The problem at this site is how to get a specific grip on a surface crowded with acidic side chains. Glutamates and an aspartate surround a few nonpolar groups, including a tryptophan and a valine, and a binder has to cover those without stranding polar groups away from water. The target is a CADD family putative folate metabolism protein from Rickettsiales, and the binder is an 86-residue minibinder.

Target sequence: MQNFISTLFQKIKPFHLLKHPFYNKWSNGELNKEVLKEYSKQYFHHVEAFPRCISSIHSNCNELENRQVLLGNLIEEEDKENSHPDLWLKFSNGLGVDSKDVKSVKLNQETKDLIDEFLNIARSSYAKGLGSLYAYEYQIPEVAKSKIMGLSKFYGINDEETIKFFNVHINADEWHSEECLGLLKKLNSKKDQEDAIEGAHELSKLMWNFLTGVDKSTAHIQ

Starting design: SMAEDLEELYKKMEAEGSPPAENFKNVLRKVKGAKSFEDLKRYGRYLLKIFKNYKNPDEEEYKALKKILKKYLGEDFEKILEEVLQ

Computed backbone of the complex, before any changes:
């Protein structure tokens, strides 16, 4: 049990998002604002698809009490008043990007790969989907804090409506990841544990590659 | 109950447009479904972290939260608060 979780962390640690050059530049105020706008348009499509990944993992979860944990996460993501895709649109609007332009942006290949492959992983098996979900959520509180600090310090962006997505996720993904870790620890077959490690590893690379794609597609502006 | 007292605080937060209200609502749903005292302690920790992580929390809301948690968690509240503040 402890070896399984330790192995999972070893696989995803090299791809921790705060190590990526894109987030290093964010934290140091080195991203051109037009690059922030492009990032916000690309990332929206991941945010929009993410609840469907949770729904797919939920669909593969046989045990009612475990499935109810995933349902709670899904309800938070798709809150009728403050859905997380809508909160992201408020961030993009705060950067000066119209919602129509966010929704119609031409997706980088890396963005398409993240969306399509995360859905494939989530639909493949409960264990693999669960590992991928954890790989995403466990680091989001730190990433969100770093984004808020960078936005305020270097871009003068600190109004509540514009940063609400990040403020919500500082706390929400703490309990989402703790709950997901609890579900992972219930995996007791070697195959399920290996699948979870593989899902976590694959998603961590997909997220890393998404940021590299944004860097590449905006290199001419920087 | 802890859930009832937290519900009352949430309604005040929502009426005032308090930014932590959304996360507070989601943890309150967990409190209503709690099956053990250990669950209540964990959810109390989440509530305290919401206020710690928010840059400019409303002082009256934070005081009200601590009073509710002290009432229902007793000595465990002091331990949880100390851990959150570290």
């Amino acid at each position: 049990m402890q070896n399984f979780i330790s192995t999972l962390f070893q696989k995803i640690k090299p791809f921790h998002l705060l190590k990526h050059p894109f987030y290093n530049k964010w934290s140091n105020g080195e991203l051109n604002k037009e690059v922030l706008k492009e990032y916000s348009k690309q990332y929206f499509h991941h945010v929009e698809a993410f609840p469907r990944c949770i729904s797919s993992i939920h669909s593969n979860c046989n045990e009612l009490e475990n499935r109810q944990v995933l349902l709670g996460n899904l309800i938070e993501e798709e809150d009728k008043e403050n859905s997380h895709p809508d909160l992201w649109l408020k961030f993009s609007n705060g950067l000066g990007v119209d919602s129509k332009d966010v929704k119609s942006v031409k997706l980088n290949q890396e963005t398409k790969d993240l969306i399509d492959e995360f859905l494939n992983i989530a639909r493949s098996s409960y264990a693999k989907g669960l590992g991928s979900l954890y790989a995403y959520e466990y680091q989001i509180p730190e990433v969100a804090k770093s984004k808020i600090m960078g936005l305020s310090k270097f871009y003068g962006i600190n109004d509540e409506e514009t940063i609400k997505f990040f403020n919500v996720h500082i706390n929400a993904d703490e309990w989402h990841s703790e709950e997901c870790l609890g579900l992972l620890k219930k995996l007791n077959s070697k195959k399920d544990q290996e699948d979870a490690i593989e899902g976590a590893h694959e998603l961590s690379k997909l997220m890393w590659n998404f940021l590299t794609g944004v860097d590449k597609s905006t290199a001419h502006i920087q | 109950s802890m859930a009832e007292d937290l519900e009352e605080l949430y309604k005040k937060m929502e009426a005032e447009g308090s930014p932590p209200a959304e996360n507070f609502k989601n943890v309150l749903r967990k409190v209503k479904g709690a099956k053990s005292f250990e669950d209540l302690k964990r959810y109390g920790r989440y509530l305290l972290k919401i206020f710690k992580n928010y840059k400019n929390p409303d002082e009256e809301e934070y005081k009200a939260l601590k009073k509710i948690l002290k009432k229902y968690l007793g000595e465990d509240f002091e331990k949880i608060l100390e851990e959150v503040l570290q």

All structures and binding outcomes here come from a model, and none has been measured. Each variant is made from the best design so far, the working design, and compared with it.

## Variant 1: K25N

Binder Lys25, on helix 2, forms a salt bridge with target Asp79. With K25N, predicted binding comes out weaker than for the working design. Asn25 makes no lasting contact, probably because it has neither the charge nor the reach of lysine. Lys25 stays.

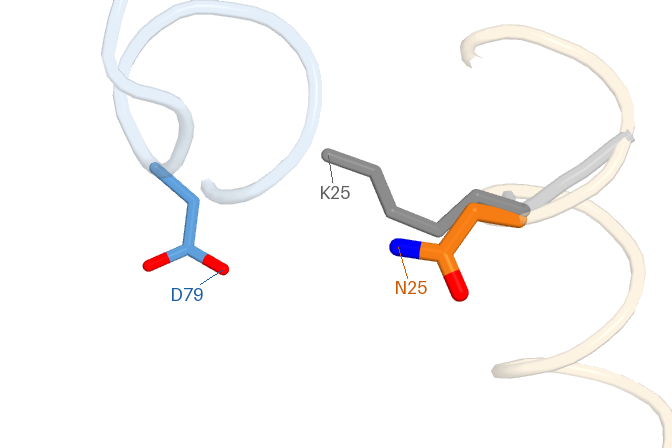
K25N beside target Asp79, with the old side chain gray, the new one orange and target residues blue. Throughout, dashed lines are the polar contacts of just the one model drawn; the text counts only contacts that most of the models share.

## Variant 2: N23H

Binder Asn23, on helix 2, hydrogen-bonds to the backbone of target Val168 and rests against Val168 and Trp175. Relative to the working design, N23H makes the modelled interaction far weaker. The model cannot place this variant confidently. The ring may be too bulky, or unable to reproduce the amide's bonding geometry. Asn23 stays.

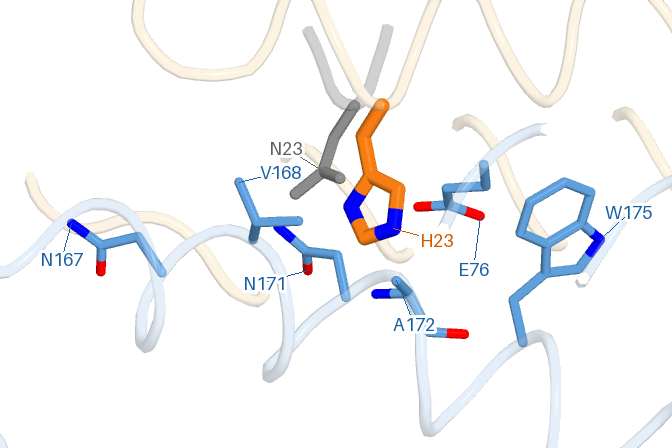
N23H with target Val168, Asn171 and Trp175 among the surrounding residues.

## Variant 3: E82K

Binder Glu82, on helix 5, has no persistent contact with the target. E82K seems inconsequential for predicted binding. The lysine finds no partner either, which suggests that positive charge this far from the interface adds little. The substitution is dropped.

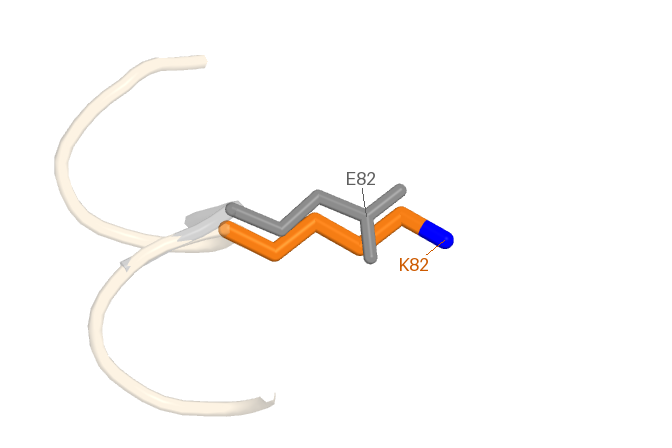
E82K, with no target residue near enough to be drawn.

## Variant 4: R45K

Binder Arg45, on helix 3, pairs with target Glu178. Bearing R45K, the binder is predicted to bind with about unchanged strength. Lys45 does not keep the salt bridge, and binder Tyr54 loses its hydrogen bond to target Glu160, so neither link appears essential. Arg45 is kept.

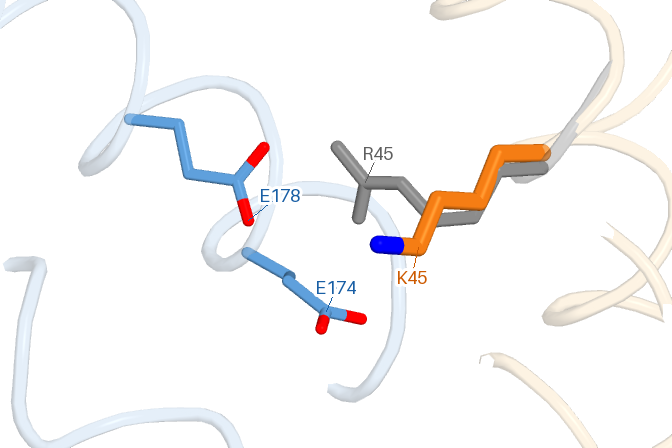
R45K near target Glu174 and Glu178.

## Variant 5: N53Q

Binder Asn53, on helix 3, lies against target Ile170. With N53Q, computed binding comes out weaker. Gln53 keeps that contact and adds hydrogen bonds to target Asn167 and Asn171. However, binder Pro19 and Tyr54 lose touch with target Glu160, and binder Glu22 is no longer close to target Asp79. The longer side chain may win its bonds by shifting the binder into a poorer fit. Asn53 stays.

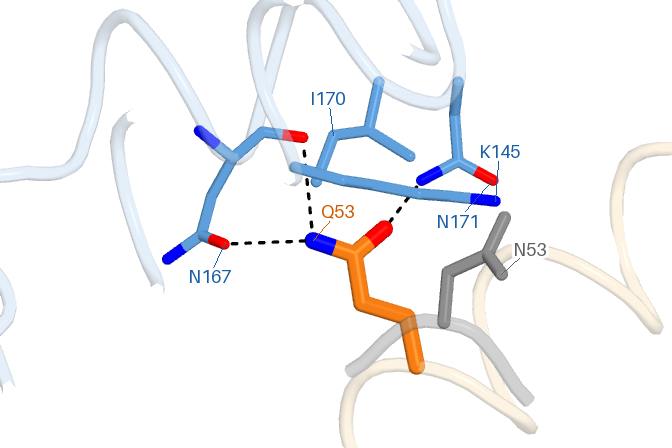
N53Q with target Lys145, Asn167, Ile170 and Asn171.

## Variant 6: Y54V

Binder Tyr54, in a loop, hydrogen-bonds to target Glu160 and leans on Asn167. Y54V leaves the predicted interaction neither stronger nor weaker. Val54 makes no sustained contact, so the tyrosine probably contributes little. Without a gain, the substitution is set aside.

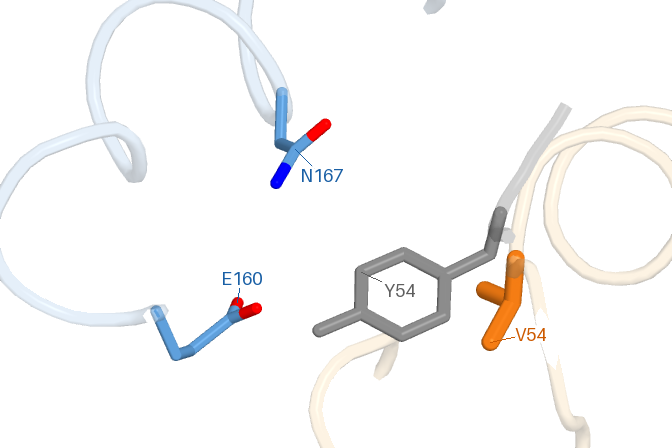
Y54V near target Glu160 and Asn167.

## Variant 7: P19N

Binder Pro19, in the loop before helix 2, sits against target Glu160. It seems that P19N, placed in the working design, is unfavorable to modelled binding. Asn19 keeps the contact and adds a hydrogen bond to Glu160, so the contacts don't explain the loss. Proline's rigidity may help hold the loop in shape. Pro19 stays.

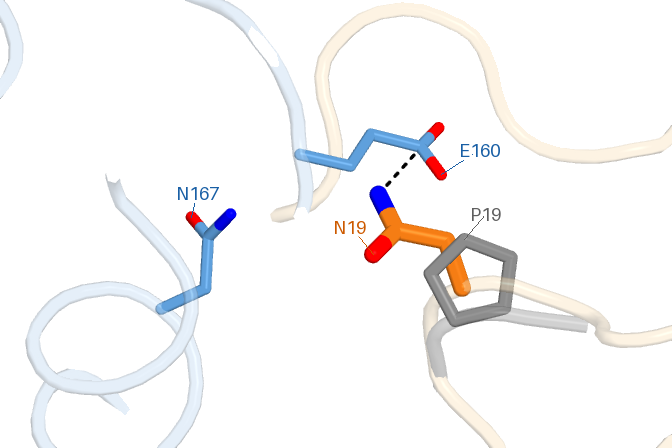
P19N near target Glu160 and Asn167.

## Variant 8: N23M

Binder Asn23 is again the site, with its bond to the target's Val168 backbone and its contact with Trp175. Bearing N23M, the binder is predicted to bind far less strongly. No reliable pose emerges. Since both a polar ring and a flexible nonpolar chain fare badly, the spot probably needs small size together with precise hydrogen bonding. Asn23 is retained.

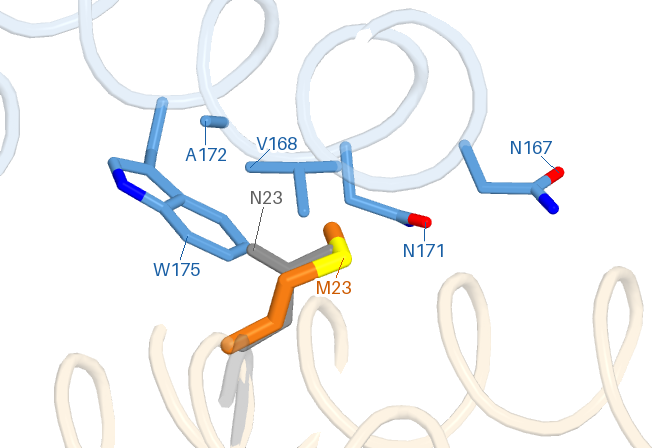
N23M laid onto the earlier design's pose, near target Val168, Asn171 and Trp175.

## Variant 9: E22Q

Binder Glu22, on helix 2, touches target Asn82 and Val168 and lies close to the like charge of Asp79. With E22Q, predicted binding comes out stronger. Gln22 hydrogen-bonds to both the backbone and the side chain of target Asn82. The amide likely relieves repulsion and supplies a hydrogen-bond donor while keeping nearly the same shape. E22Q joins the working design.

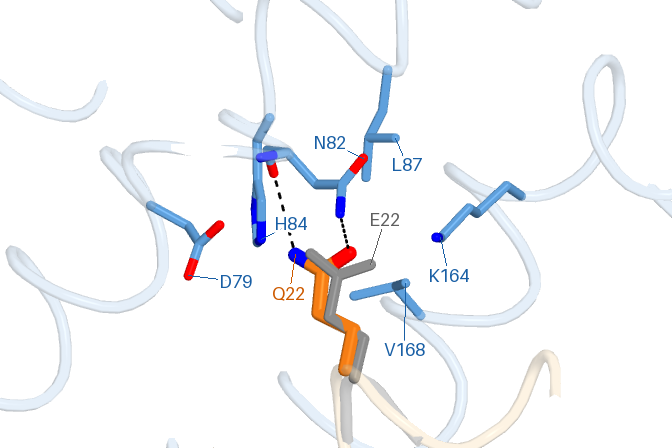
E22Q with target Asp79, Asn82, Lys164 and Val168 among its neighbors.

## Variant 10: Y46W

Binder Tyr46, on helix 3, lies against target Trp175 and Glu178 and hydrogen-bonds to the latter. Relative to the working design, Y46W leaves the computed interaction about the same. Trp46 preserves these contacts and reaches target Glu179, while binder Lys49 stops packing against target Glu174. Either aromatic side chain can apparently do the job, and Tyr46 is kept.

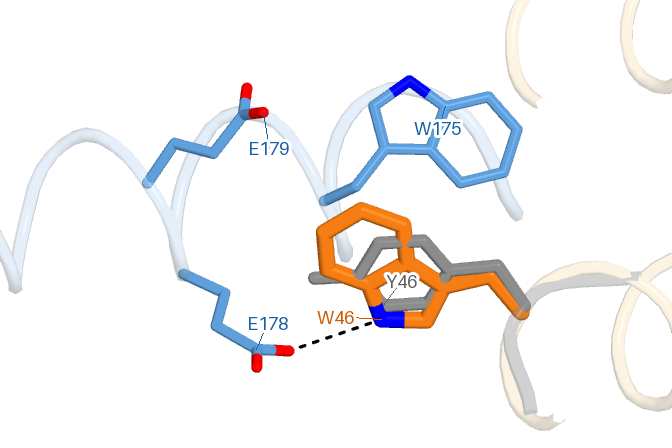
Y46W with target Trp175, Glu178 and Glu179.

## Variant 11: Y46V

The same binder tyrosine, which covers target Trp175 and bonds to Glu178, now becomes valine. In the model, Y46V appears highly unfavorable to binding. The complex has no dependable predicted arrangement. Valine lacks the broad ring and the hydrogen-bond donor that tyrosine and tryptophan share, and either loss could be responsible. Tyr46 stays.

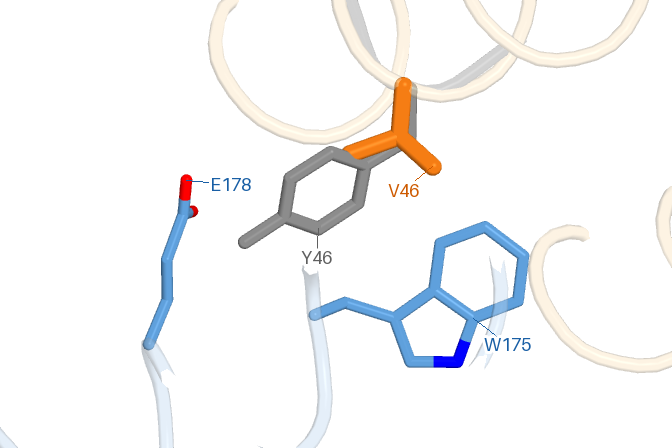
Y46V laid onto the earlier design's pose, beside target Trp175 and Glu178.

## Variant 12: E14K

Binder Glu14, on helix 1, sits near another negative charge, target Glu81. Bearing E14K, the binder is expected to bind more strongly. Lys14 forms a salt bridge with Glu81, plausibly turning a repulsion into an attraction. Unlike the lysine tried at binder position 82, this one has a partner within reach. E14K is carried forward.

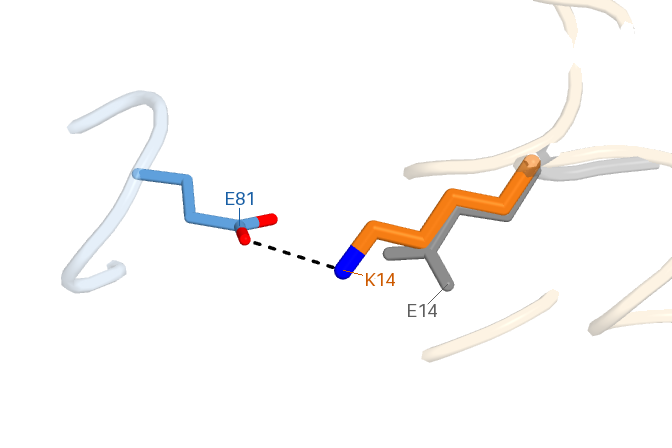
E14K beside target Glu81.

## Variant 13: K25D

In the working design, binder Lys25 now bridges both target Asp79 and Glu81. With K25D, modelled binding comes out weaker. Asp25 holds no contact with the target. Neutral and acidic replacements have both cost something, which points to the lost salt bridging as the common cause. Lys25 stays.

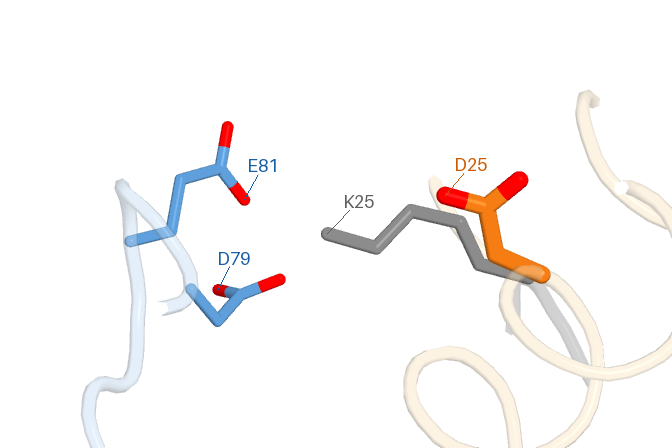
K25D near target Asp79 and Glu81.

## Variant 14: N26D

Binder Asn26, on helix 2, rests against target Glu76. Relative to the working design, N26D makes the predicted interaction stronger. Asp26 still touches Glu76 and now puts a negative charge near both that residue and target Asp79. This would normally be a penalty, and the contacts don't account for the gain. N26D enters the working design.

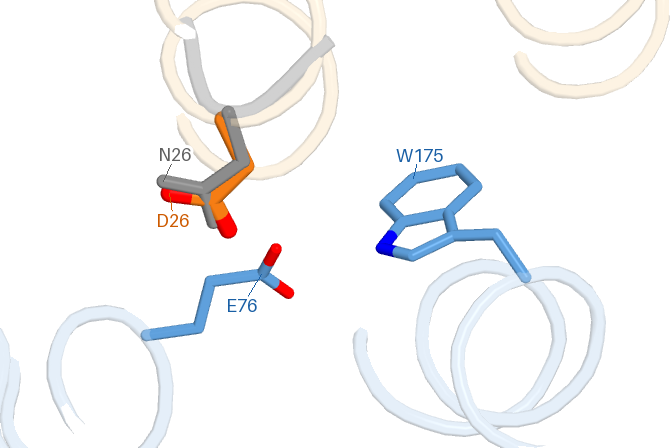
N26D with target Glu76 and Trp175.

## Variant 15: D26E

Binder Asp26 touches target Glu76 and lies near Asp79. D26E seems to make little difference to computed binding. Glu26 remains beside Glu76 and reaches far enough to hydrogen-bond to target Trp175 and His176. Binder Arg29 gains contact with target Ile75, but binder Gln22 trades its side-chain bond to target Asn82 for one to Glu76, and binder Lys30 loses its salt bridge to Glu76. The gains and losses may cancel. Asp26 is kept.

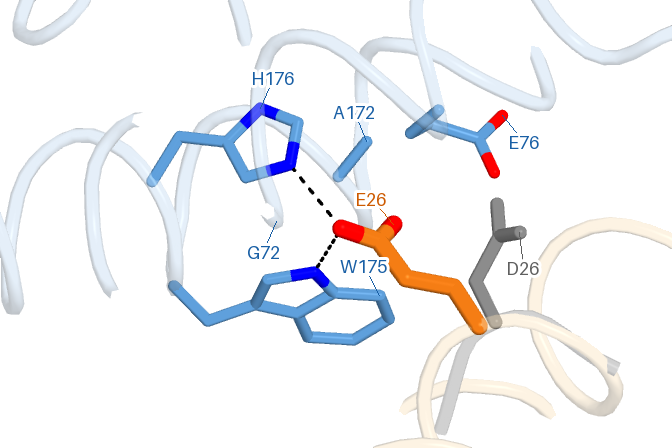
D26E with target Glu76, Trp175 and His176 among the nearby residues.

## Variant 16: Q22I

Binder Gln22 hydrogen-bonds to target Asn82 and touches Lys164. Bearing Q22I, the binder is predicted to bind far less strongly. Ile22 touches target Asn82, Lys164 and Val168 but makes no hydrogen bonds, and binder Asn23 loses its packing against Val168. Glu22 lacked those bonds too, so the branched, nonpolar shape probably does additional harm by disturbing its neighbor. Gln22 stays.

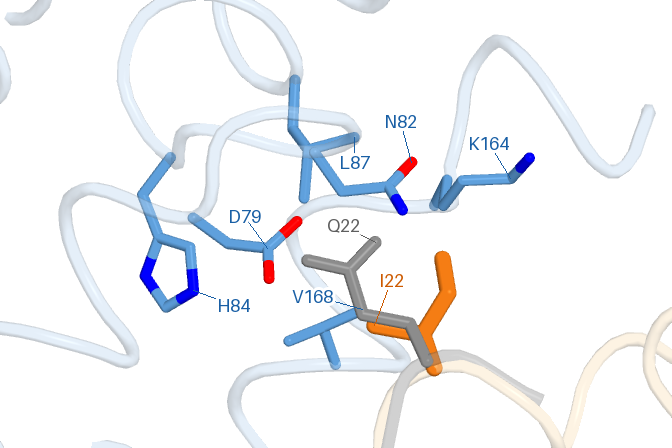
Q22I with target Asn82, Lys164 and Val168 among its neighbors.

## What the target asks of a binder

The best design overall carries E14K, E22Q and N26D. It is predicted to bind far better than the starting design, with a confidently modelled interface.

Final design: SMAEDLEELYKKMKAEGSPPAQNFKDVLRKVKGAKSFEDLKRYGRYLLKIFKNYKNPDEEEYKALKKILKKYLGEDFEKILEEVLQ

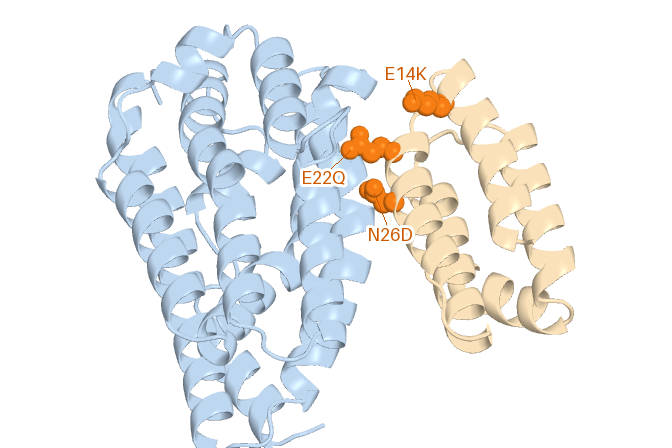
The final complex, with the target pale blue, the binder pale orange and the side chains that differ from the start as orange spheres.

The predictions favor a core built around target Val168, Asn171 and Trp175. Binder position 23 wants the small amide of asparagine, and position 46 a large aromatic side chain that can bond to target Glu178. Binder Val27 and Ile50 also cover Trp175, though neither was varied. At binder position 22, glutamine is preferred for its fit against target Asn82.

Around this core, the model favors lysines at binder positions 14 and 25, facing the target's acidic loop at Asp79 and Glu81. Charge matching is only a guide, since either acid serves at binder position 26, and aspartate there beats asparagine for unclear reasons. Binder Pro19 and Asn53 are best kept, while positions 45, 54 and 82 tolerate the substitutions tried.

The changes to avoid, going by these predictions, are a larger residue at binder position 23, a small one at 46, a branched nonpolar one at 22 and loss of the positive charge at 25. An added hydrogen bond is worth judging by what happens to the rest of the interface.